# Fitting a nanobody to a DUF4385 protein

A tryptophan sits in one helix of our target, with arginines and lysines for neighbours, and a short loop forms another part of the same site. The target is a DUF4385 domain-containing protein from leotiomyceta, and the binder is a 126-residue nanobody. Every structure and outcome here is predicted by computer, not measured in an experiment.

Target sequence: MPKKKQANSPESTGYTFNPSDFPTPALSDEALRMSYRIARGEQGVLTFEPYKSILLPHWRFKTVPIAENSSSILYEAFTHYVKAGDLVGADMARKFIQMGMTRAKRYANHKGGKKYDRSARELEKEGGKRVELPKSEEHAGREEKLRASEVFRELWRRCTGDERYVELKAEFVAEQKRWDGGSKD

Starting nanobody: EVQLVESGGGLVQPGGSLRLSCAASGFDFDDYYMSWVRQAPGKGLEWIGRIQLDGFADYNPSLKSLVTISRDNSKNTLYLQMNSLRAEDTATYYCARESEESFFRDRPDFYNMDYWGQGTTVTVSS

This is the structural model for those sequences.
């Protein structure tokens, strides 16, 4: 029973994108499509189904090799959604890329990713102000995390500058305005 | 050190327009959401709008037709364009940096605005 006969080569283990893993339900479901808001924060992105469950398994940012693989898969998903005309999928993929960028930088600047002395939940219960913790400039892995953030940022810039995405976004905003009845004068 | 400095306030007649600027320094400006907030004399804080990293802006619905927020990341500057100004738009106008927790939430929250400018005063009077 043969096992592990394959030579180990990093270049030969490249990613193979599979469009069937990235369905486009917003194209056929108007209520779903119109329930999406471009301004959604990470909380809203992490709860928006089915796109969250489609994209989240591919989102990882702990190391540079992980960020390279994750950002590549998410960028191919973005281009797939743009080509299909699915703005919701495209924008969700862009948001996951942005989250990789911002989370990796947060971890580079703060040991353990903690920026403040109290959680947002504690503040909501008790009121008052958070105090930003001092930035950690010399903790282990800082440069690795900054590089991981830059990996995502490069692809994030490609998403935000994609001409077809920009057109789809404008069309979506106009469609949603009409859906909401916002054409009243 | 993080600094936000608003400018462009002053006296304007009703129906007029005004553009406010906010010069940012001491942080990576293009990594943060930014907000405009105002406070009319004797009133509480009123959120005007927010702009995301890519320039997508959303607004207080009651002000949406009157304001436009933009940013120029190459100049580290946030802008507020106000049109068709009314006496009730008389206020001190602040720019505020939103903390990275704002990436998590759908709507801005004053507790997530970690640095504020000193404000610039707009007076709308004939």

Numbering runs sequentially along each chain, not by an antibody scheme. CDR1, CDR2 and CDR3 are the nanobody's binding loops. Each round alters the best design so far and is compared with it.

## Round 1: L53S

Problem: Binder Leu53, in CDR2, rests against target Gln98 and Trp156, that helical tryptophan. Does L53S make the binder stickier?

Solution: No, it is predicted to be far less sticky, with no reliable binding pose. Small, polar serine probably leaves bare the surface leucine covers. Leucine stays.

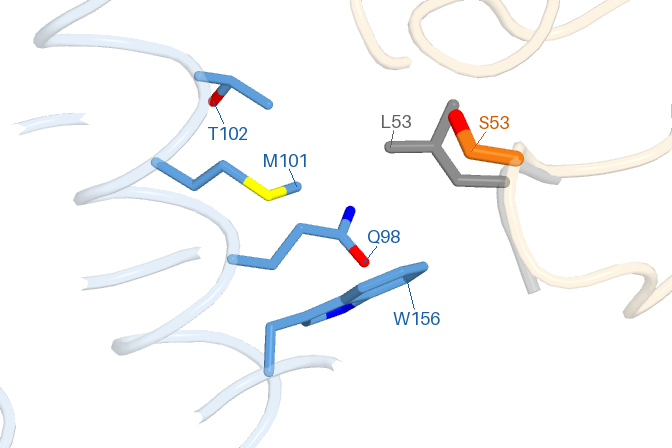
L53S overlaid on the earlier pose, with the old side chain gray, the new one orange, and target Gln98, Met101, Thr102 and Trp156 blue. Only one of the repeated predictions is pictured each time, with dashes for its possible hydrogen bonds; the text goes by what most predictions agree on, which may be fewer bonds.

## Round 2: L53Y

Problem: L53Y puts an aromatic ring where binder Leu53 meets target Gln98 and Trp156. What does it do to the interaction?

Solution: It greatly loosens the predicted interaction, and the binder's placement becomes uncertain. The rigid ring may be too bulky for this space, and the change is dropped.

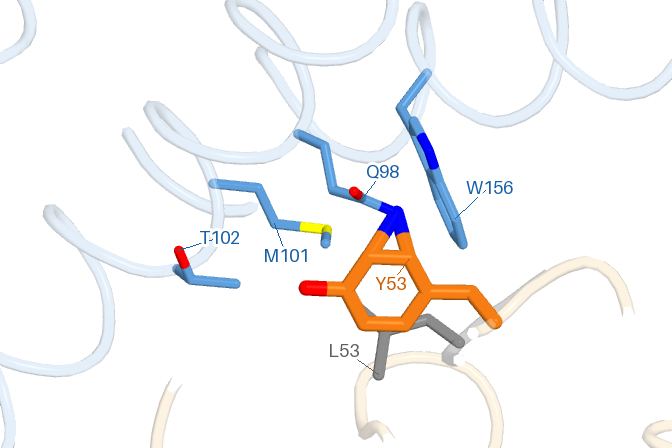
L53Y beside target Gln98, Met101, Thr102 and Trp156.

## Round 3: D106T

Problem: Binder Asp106, in CDR3, hydrogen-bonds to the backbone of Gly41 in the target loop. Would you expect D106T to destabilise the complex?

Solution: Yes, the modelled complex is severely destabilised, and no convincing pose emerges. Neutral, branched threonine probably cannot reproduce the carboxylate's hold on that backbone. Aspartate stays.

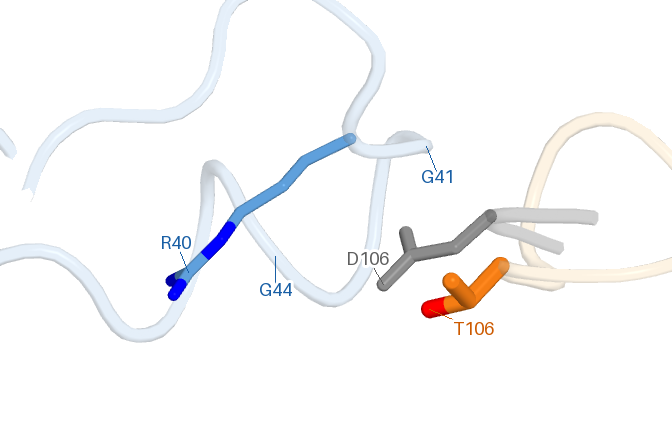
D106T with target Arg40, Gly41 and Gly44.

## Round 4: E101R

Problem: Binder Glu101, in CDR3, forms a salt bridge with target Arg130. Is binding increased, decreased or unchanged by the charge reversal E101R?

Solution: Predicted binding is increased, making this the best design so far. Arg101 has no lasting contact with the target, so the design improves despite losing a salt bridge. The contacts do not explain why.

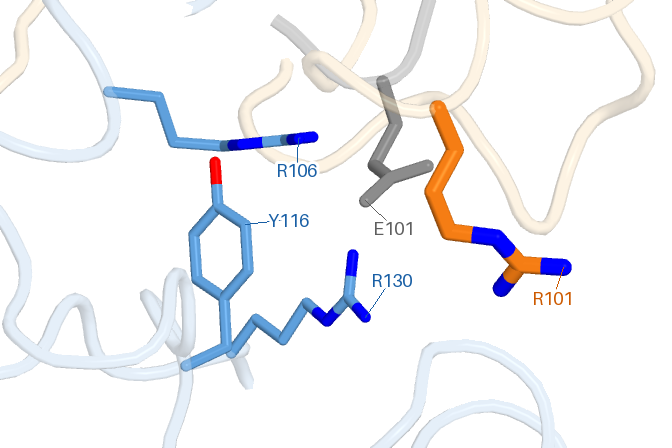
E101R with target Arg106, Tyr116 and Arg130.

## Round 5: F56Y and F103L

Problem: Binder Phe56, in CDR2, lies against target Ile38 and Ala39. Binder Phe103, in CDR3, touches target Glu42 and Thr102 and shares a backbone hydrogen bond with Glu42. Are F56Y and F103L together harmful or helpful?

Solution: Harmful, in the prediction, so both phenylalanines stay. Tyr56 adds contact with target Lys169, while Leu103 keeps the backbone bond but stops packing against Glu42. Elsewhere, binder Glu100 pairs with target Arg106, and binder Asp54 leaves target Thr160. Lost packing may outweigh the gains, but neither change can be blamed alone.

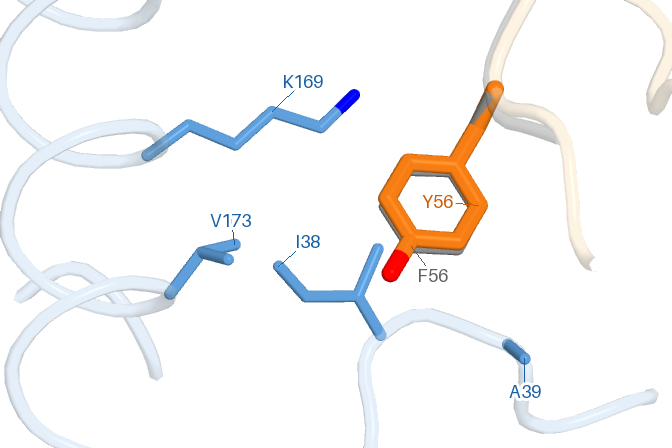
F56Y with target Ile38, Ala39, Lys169 and Val173.

## Round 6: R97G

Problem: Binder Arg97, at the base of CDR3, hydrogen-bonds to target Tyr116 but sits near another positive charge, target Lys115. Does R97G make the binder stickier?

Solution: No, it is computed to be much less sticky and cannot be placed reliably. Any relief from repulsion is probably outweighed by losing the hydrogen bond, or by glycine making the loop floppier. Arginine stays.

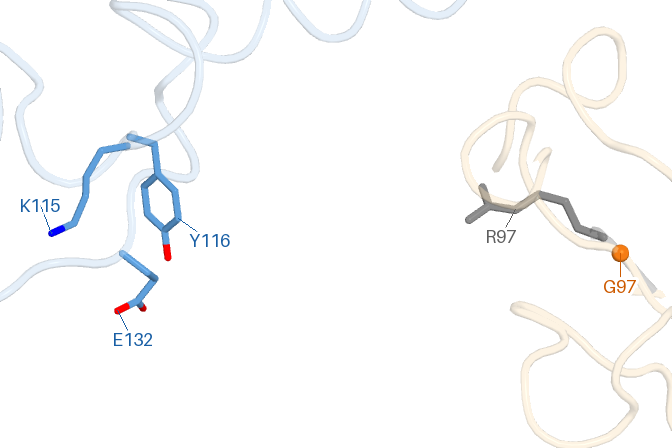
R97G with target Lys115, Tyr116 and Glu132.

## Round 7: L53W

Problem: L53W brings the largest side chain to binder Leu53's place against target Gln98 and Trp156. What happens to the interaction?

Solution: It is predicted to loosen sharply, leaving no dependable pose, so leucine remains. As with tyrosine, crowding is a plausible cause. A tryptophan on the target does not guarantee room for a second ring.

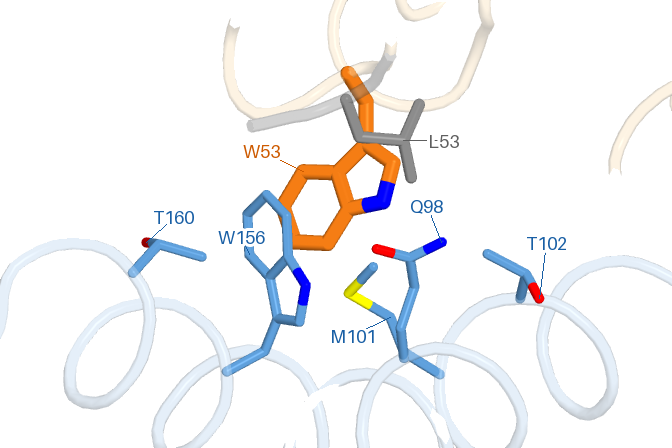
L53W overlaid on the earlier pose, with target Gln98, Met101, Thr102, Trp156 and Thr160.

## Round 8: D106P

Problem: Binder Asp106 now leans on target Arg40 as well as bonding to the Gly41 backbone. Would you expect D106P to destabilise the complex?

Solution: Yes, strong destabilisation is predicted, and the change is set aside. No clear pose forms. Proline's side chain cannot hydrogen-bond, and its ring restricts the backbone, which may also distort CDR3.

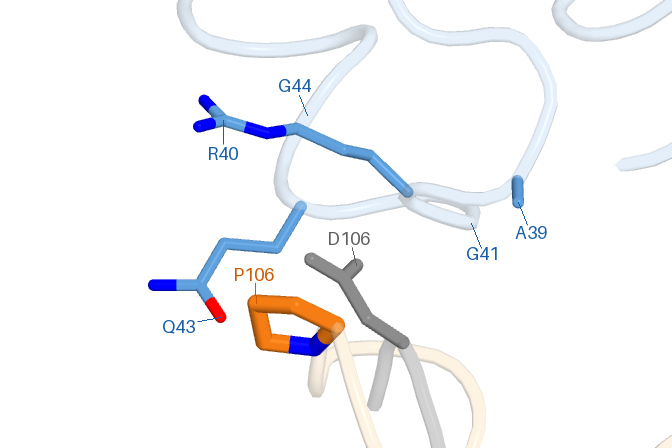
D106P with target Ala39, Arg40, Gly41, Gln43 and Gly44.

## Round 9: F104R and D106Q

Problem: Binder Phe104, in CDR3, pairs its backbone with those of target Glu42 and Gln43 and rests on Gln43. Binder Asp106 holds target Arg40 and Gly41. Do F104R and D106Q leave binding increased, decreased or unchanged?

Solution: Predicted binding is greatly decreased, and neither change is kept. The pose is unresolved. Removing both a ring and a carboxylate probably undermines the grip on the target loop, though their effects cannot be separated.

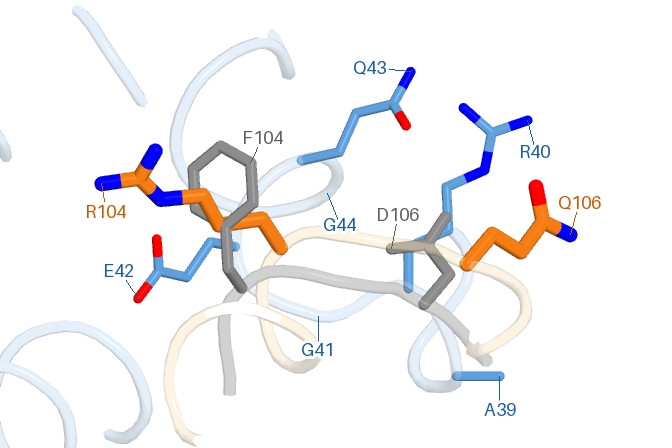
F104R and D106Q with target residues Ala39 through Gly44.

## Round 10: Y115L

Problem: Binder Tyr115, at the end of CDR3, only grazes target Tyr116 and Glu132. Is Y115L harmful or helpful to the complex?

Solution: Harmful, as modelled, so tyrosine stays. Leu115 makes no persistent target contact, the pose shifts, and binder Arg97 is no longer near target Lys115. The tyrosine may help position the loop despite touching the target so lightly.

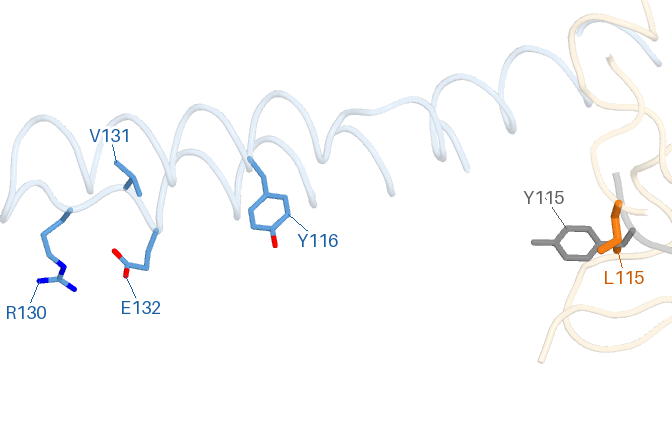
Y115L with target Tyr116, Arg130, Val131 and Glu132.

## Round 11: N112F

Problem: Binder Asn112, in CDR3, just brushes target Ala120. Does N112F make the binder stickier?

Solution: No, it is predicted to be about equally sticky, and the change is not carried forward. Phe112 finds no regular partner on the target, so its extra hydrophobic surface probably goes unused.

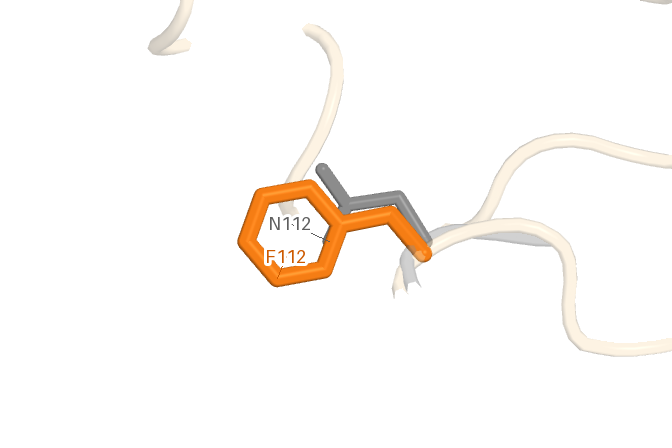
N112F, with no target residue near enough to draw.

## Round 12: D106P and Y111G

Problem: In CDR3, binder Asp106 engages target Arg40 and Gly41, while binder Tyr111 lies against target Glu124. What do D106P and Y111G do to the interaction?

Solution: They loosen the computed interaction drastically, and both are discarded. No trustworthy pose remains. D106P alone is already very damaging, so this round says little about Tyr111.

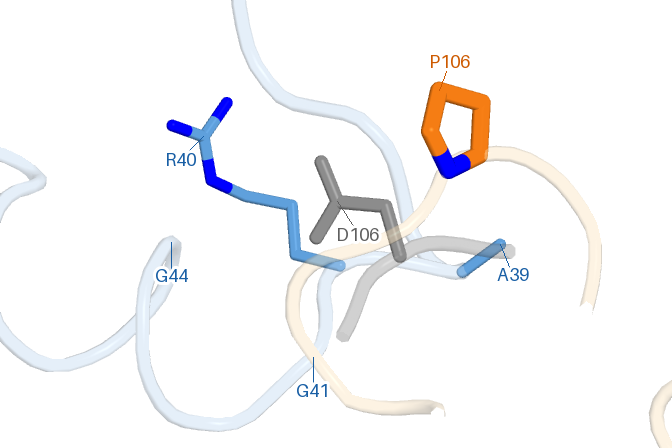
D106P overlaid on the earlier pose, with target Ala39, Arg40, Gly41 and Gly44.

## Round 13: D30E and F104W

Problem: Binder Asp30, in CDR1, scarcely reaches target Arg153. Binder Phe104 rests on target Gln43 and bonds to the Glu42 and Gln43 backbone. Would you expect D30E and F104W to destabilise the complex?

Solution: No, the complex is predicted to be stabilised, and both changes join the best design so far. Glu30 forms salt bridges with target Arg153 and Arg157. Trp104 keeps the backbone bonds, covers target Glu42, Gln43 and Leu46, and adds a hydrogen bond to Gln43. Glutamate's longer reach and tryptophan's broader ring could both contribute.

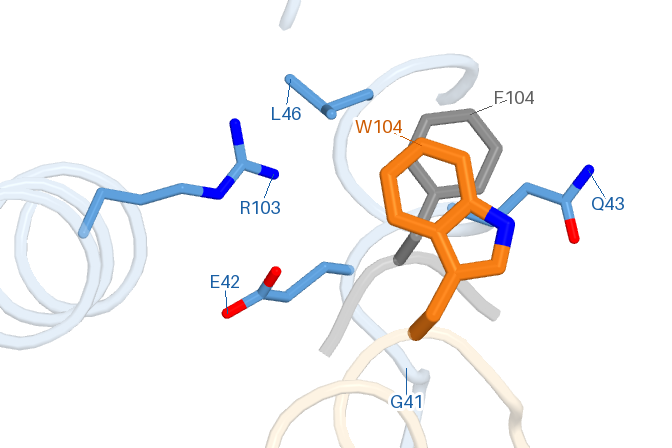
F104W with target Gly41, Glu42, Gln43, Leu46 and Arg103.

## Round 14: D109S

Problem: Binder Asp109, in CDR3, has no consistent contact with the target. Is binding increased, decreased or unchanged by D109S?

Solution: Modelled binding is increased, and the change is carried forward. Ser109 has no steady partner either, although binder Asp31 now packs against target Lys105. The effect may be indirect, perhaps through loop shape, since contacts at position 109 offer no explanation.

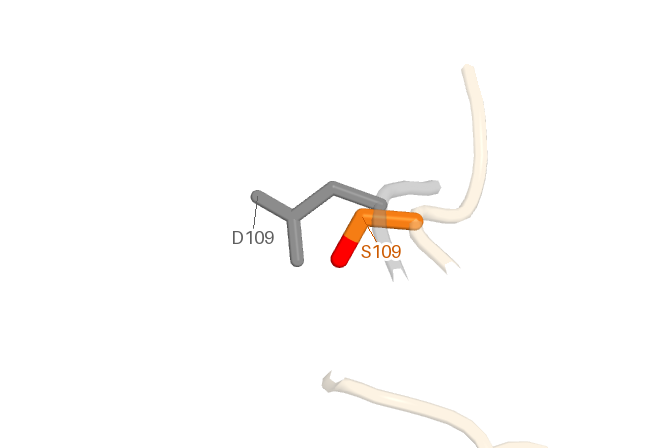
D109S, with no target residue close enough to show.

## Round 15: E30W and Q52E

Problem: Binder Glu30 now pairs with target Arg157. Binder Gln52, in CDR2, skims target Ile38, Ala39 and Lys95. Are E30W and Q52E together harmful or helpful?

Solution: Very harmful, by prediction, so neither is kept. Trp30 lies against target Lys105, Glu52 forms a salt bridge with target Arg40, and binder Asp58 loses touch with target Ala39. Giving up the Arg157 bridge may be costly, as may placing a charge at position 52.

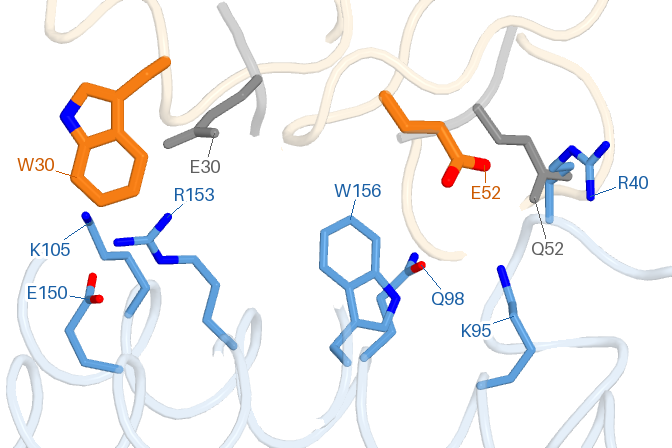
Q52E and E30W with target Arg40, Lys95, Gln98, Lys105, Glu150, Arg153 and Trp156.

## Round 16: W104Y

Problem: Binder Trp104 spans target Glu42, Gln43 and Leu46 and hydrogen-bonds to Gln43. Does W104Y make the binder stickier?

Solution: No, it is expected to be less sticky, so tryptophan stays. Tyr104 preserves the backbone bonds and packing with Glu42 and Gln43, but loses Leu46 and the extra Gln43 hydrogen bond. This suggests that tryptophan's breadth and ring NH suit the spot.

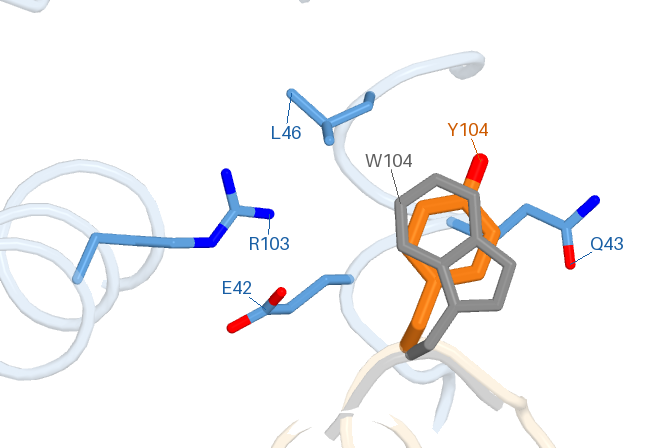
W104Y with target Glu42, Gln43, Leu46 and Arg103.

## Round 17: D54G and D106P

Problem: Binder Asp54, in CDR2, forms salt bridges with target Arg94 and Lys169 and touches Trp156 and Thr160. Binder Asp106 contacts target Arg40 and Gly41. What do D54G and D106P do to the interaction?

Solution: The predicted interaction becomes far looser, with no credible pose, and both aspartates stay. Glycine cannot make those salt bridges, but D106P could account for the result by itself.

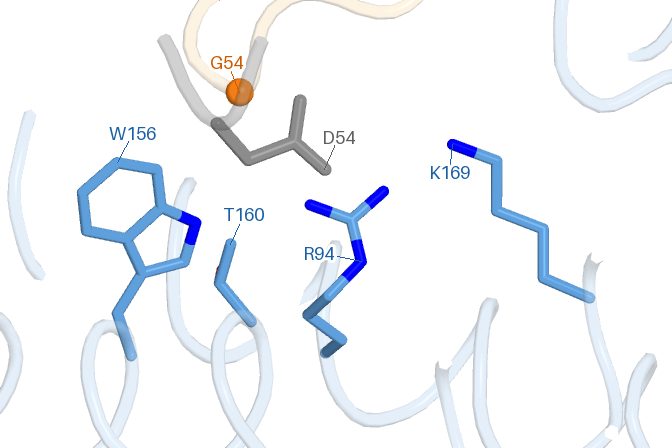
D54G with target Arg94, Trp156, Thr160 and Lys169.

## Round 18: L53M

Problem: L53M offers target Gln98 and Trp156 a longer, unbranched hydrophobic side chain in place of binder Leu53. Would you expect it to destabilise the complex?

Solution: Yes, the predicted destabilisation is large, and leucine stays. Met53 touches the same partners, and binder Glu30 gains contact with Trp156. However, binder Asp54 stops packing against Trp156, and binder Asp31 against target Lys105. Leucine's exact shape probably helps seat the surrounding interface.

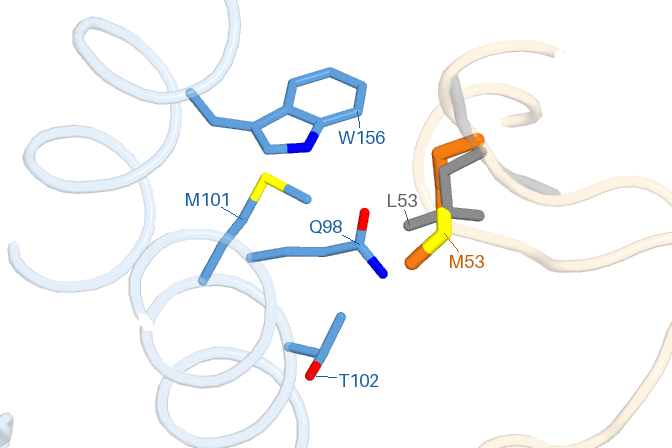
L53M with target Gln98, Met101, Thr102 and Trp156.

## What this target wants

The best design overall carries D30E, E101R, F104W and D109S. It is predicted to bind far better than the start, with a confidently modelled interface.

Final sequence: EVQLVESGGGLVQPGGSLRLSCAASGFDFEDYYMSWVRQAPGKGLEWIGRIQLDGFADYNPSLKSLVTISRDNSKNTLYLQMNSLRAEDTATYYCARESERSFWRDRPSFYNMDYWGQGTTVTVSS

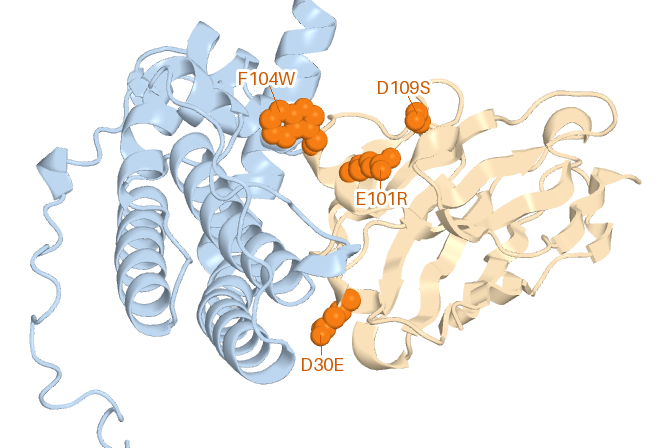
The final complex, with the target pale blue, the binder pale orange and side chains that differ from the start as orange spheres.

Against target Gln98 and Trp156, the predictions favour leucine at binder position 53. Serine, tyrosine, tryptophan and even methionine all fare far worse.

Along target Arg40 to Leu46, they favour backbone pairing through binder Phe103 and Trp104, with tryptophan preferred to tyrosine at 104. Binder Asp106 holds the target's Gly41 backbone, and threonine and proline are poor substitutes. Nearby, binder Phe56 covers target Ile38 and Ala39.

The target's basic residues are met by acids: binder Asp28 and Asp31 pair with target Lys105, Asp31 also with Arg153, Glu30 with Arg157, and Asp54 with Arg94 and Lys169. None of these acids is tested alone, and position 101 shows that a modelled salt bridge can be dispensable.

Finally, the predictions argue against glycine at binder position 97 and leucine at 115, where arginine and tyrosine may support CDR3. They favour keeping that support and the close-fitting Leu53 and Asp106, while leaving room for change at loosely engaged positions such as 101 and 109.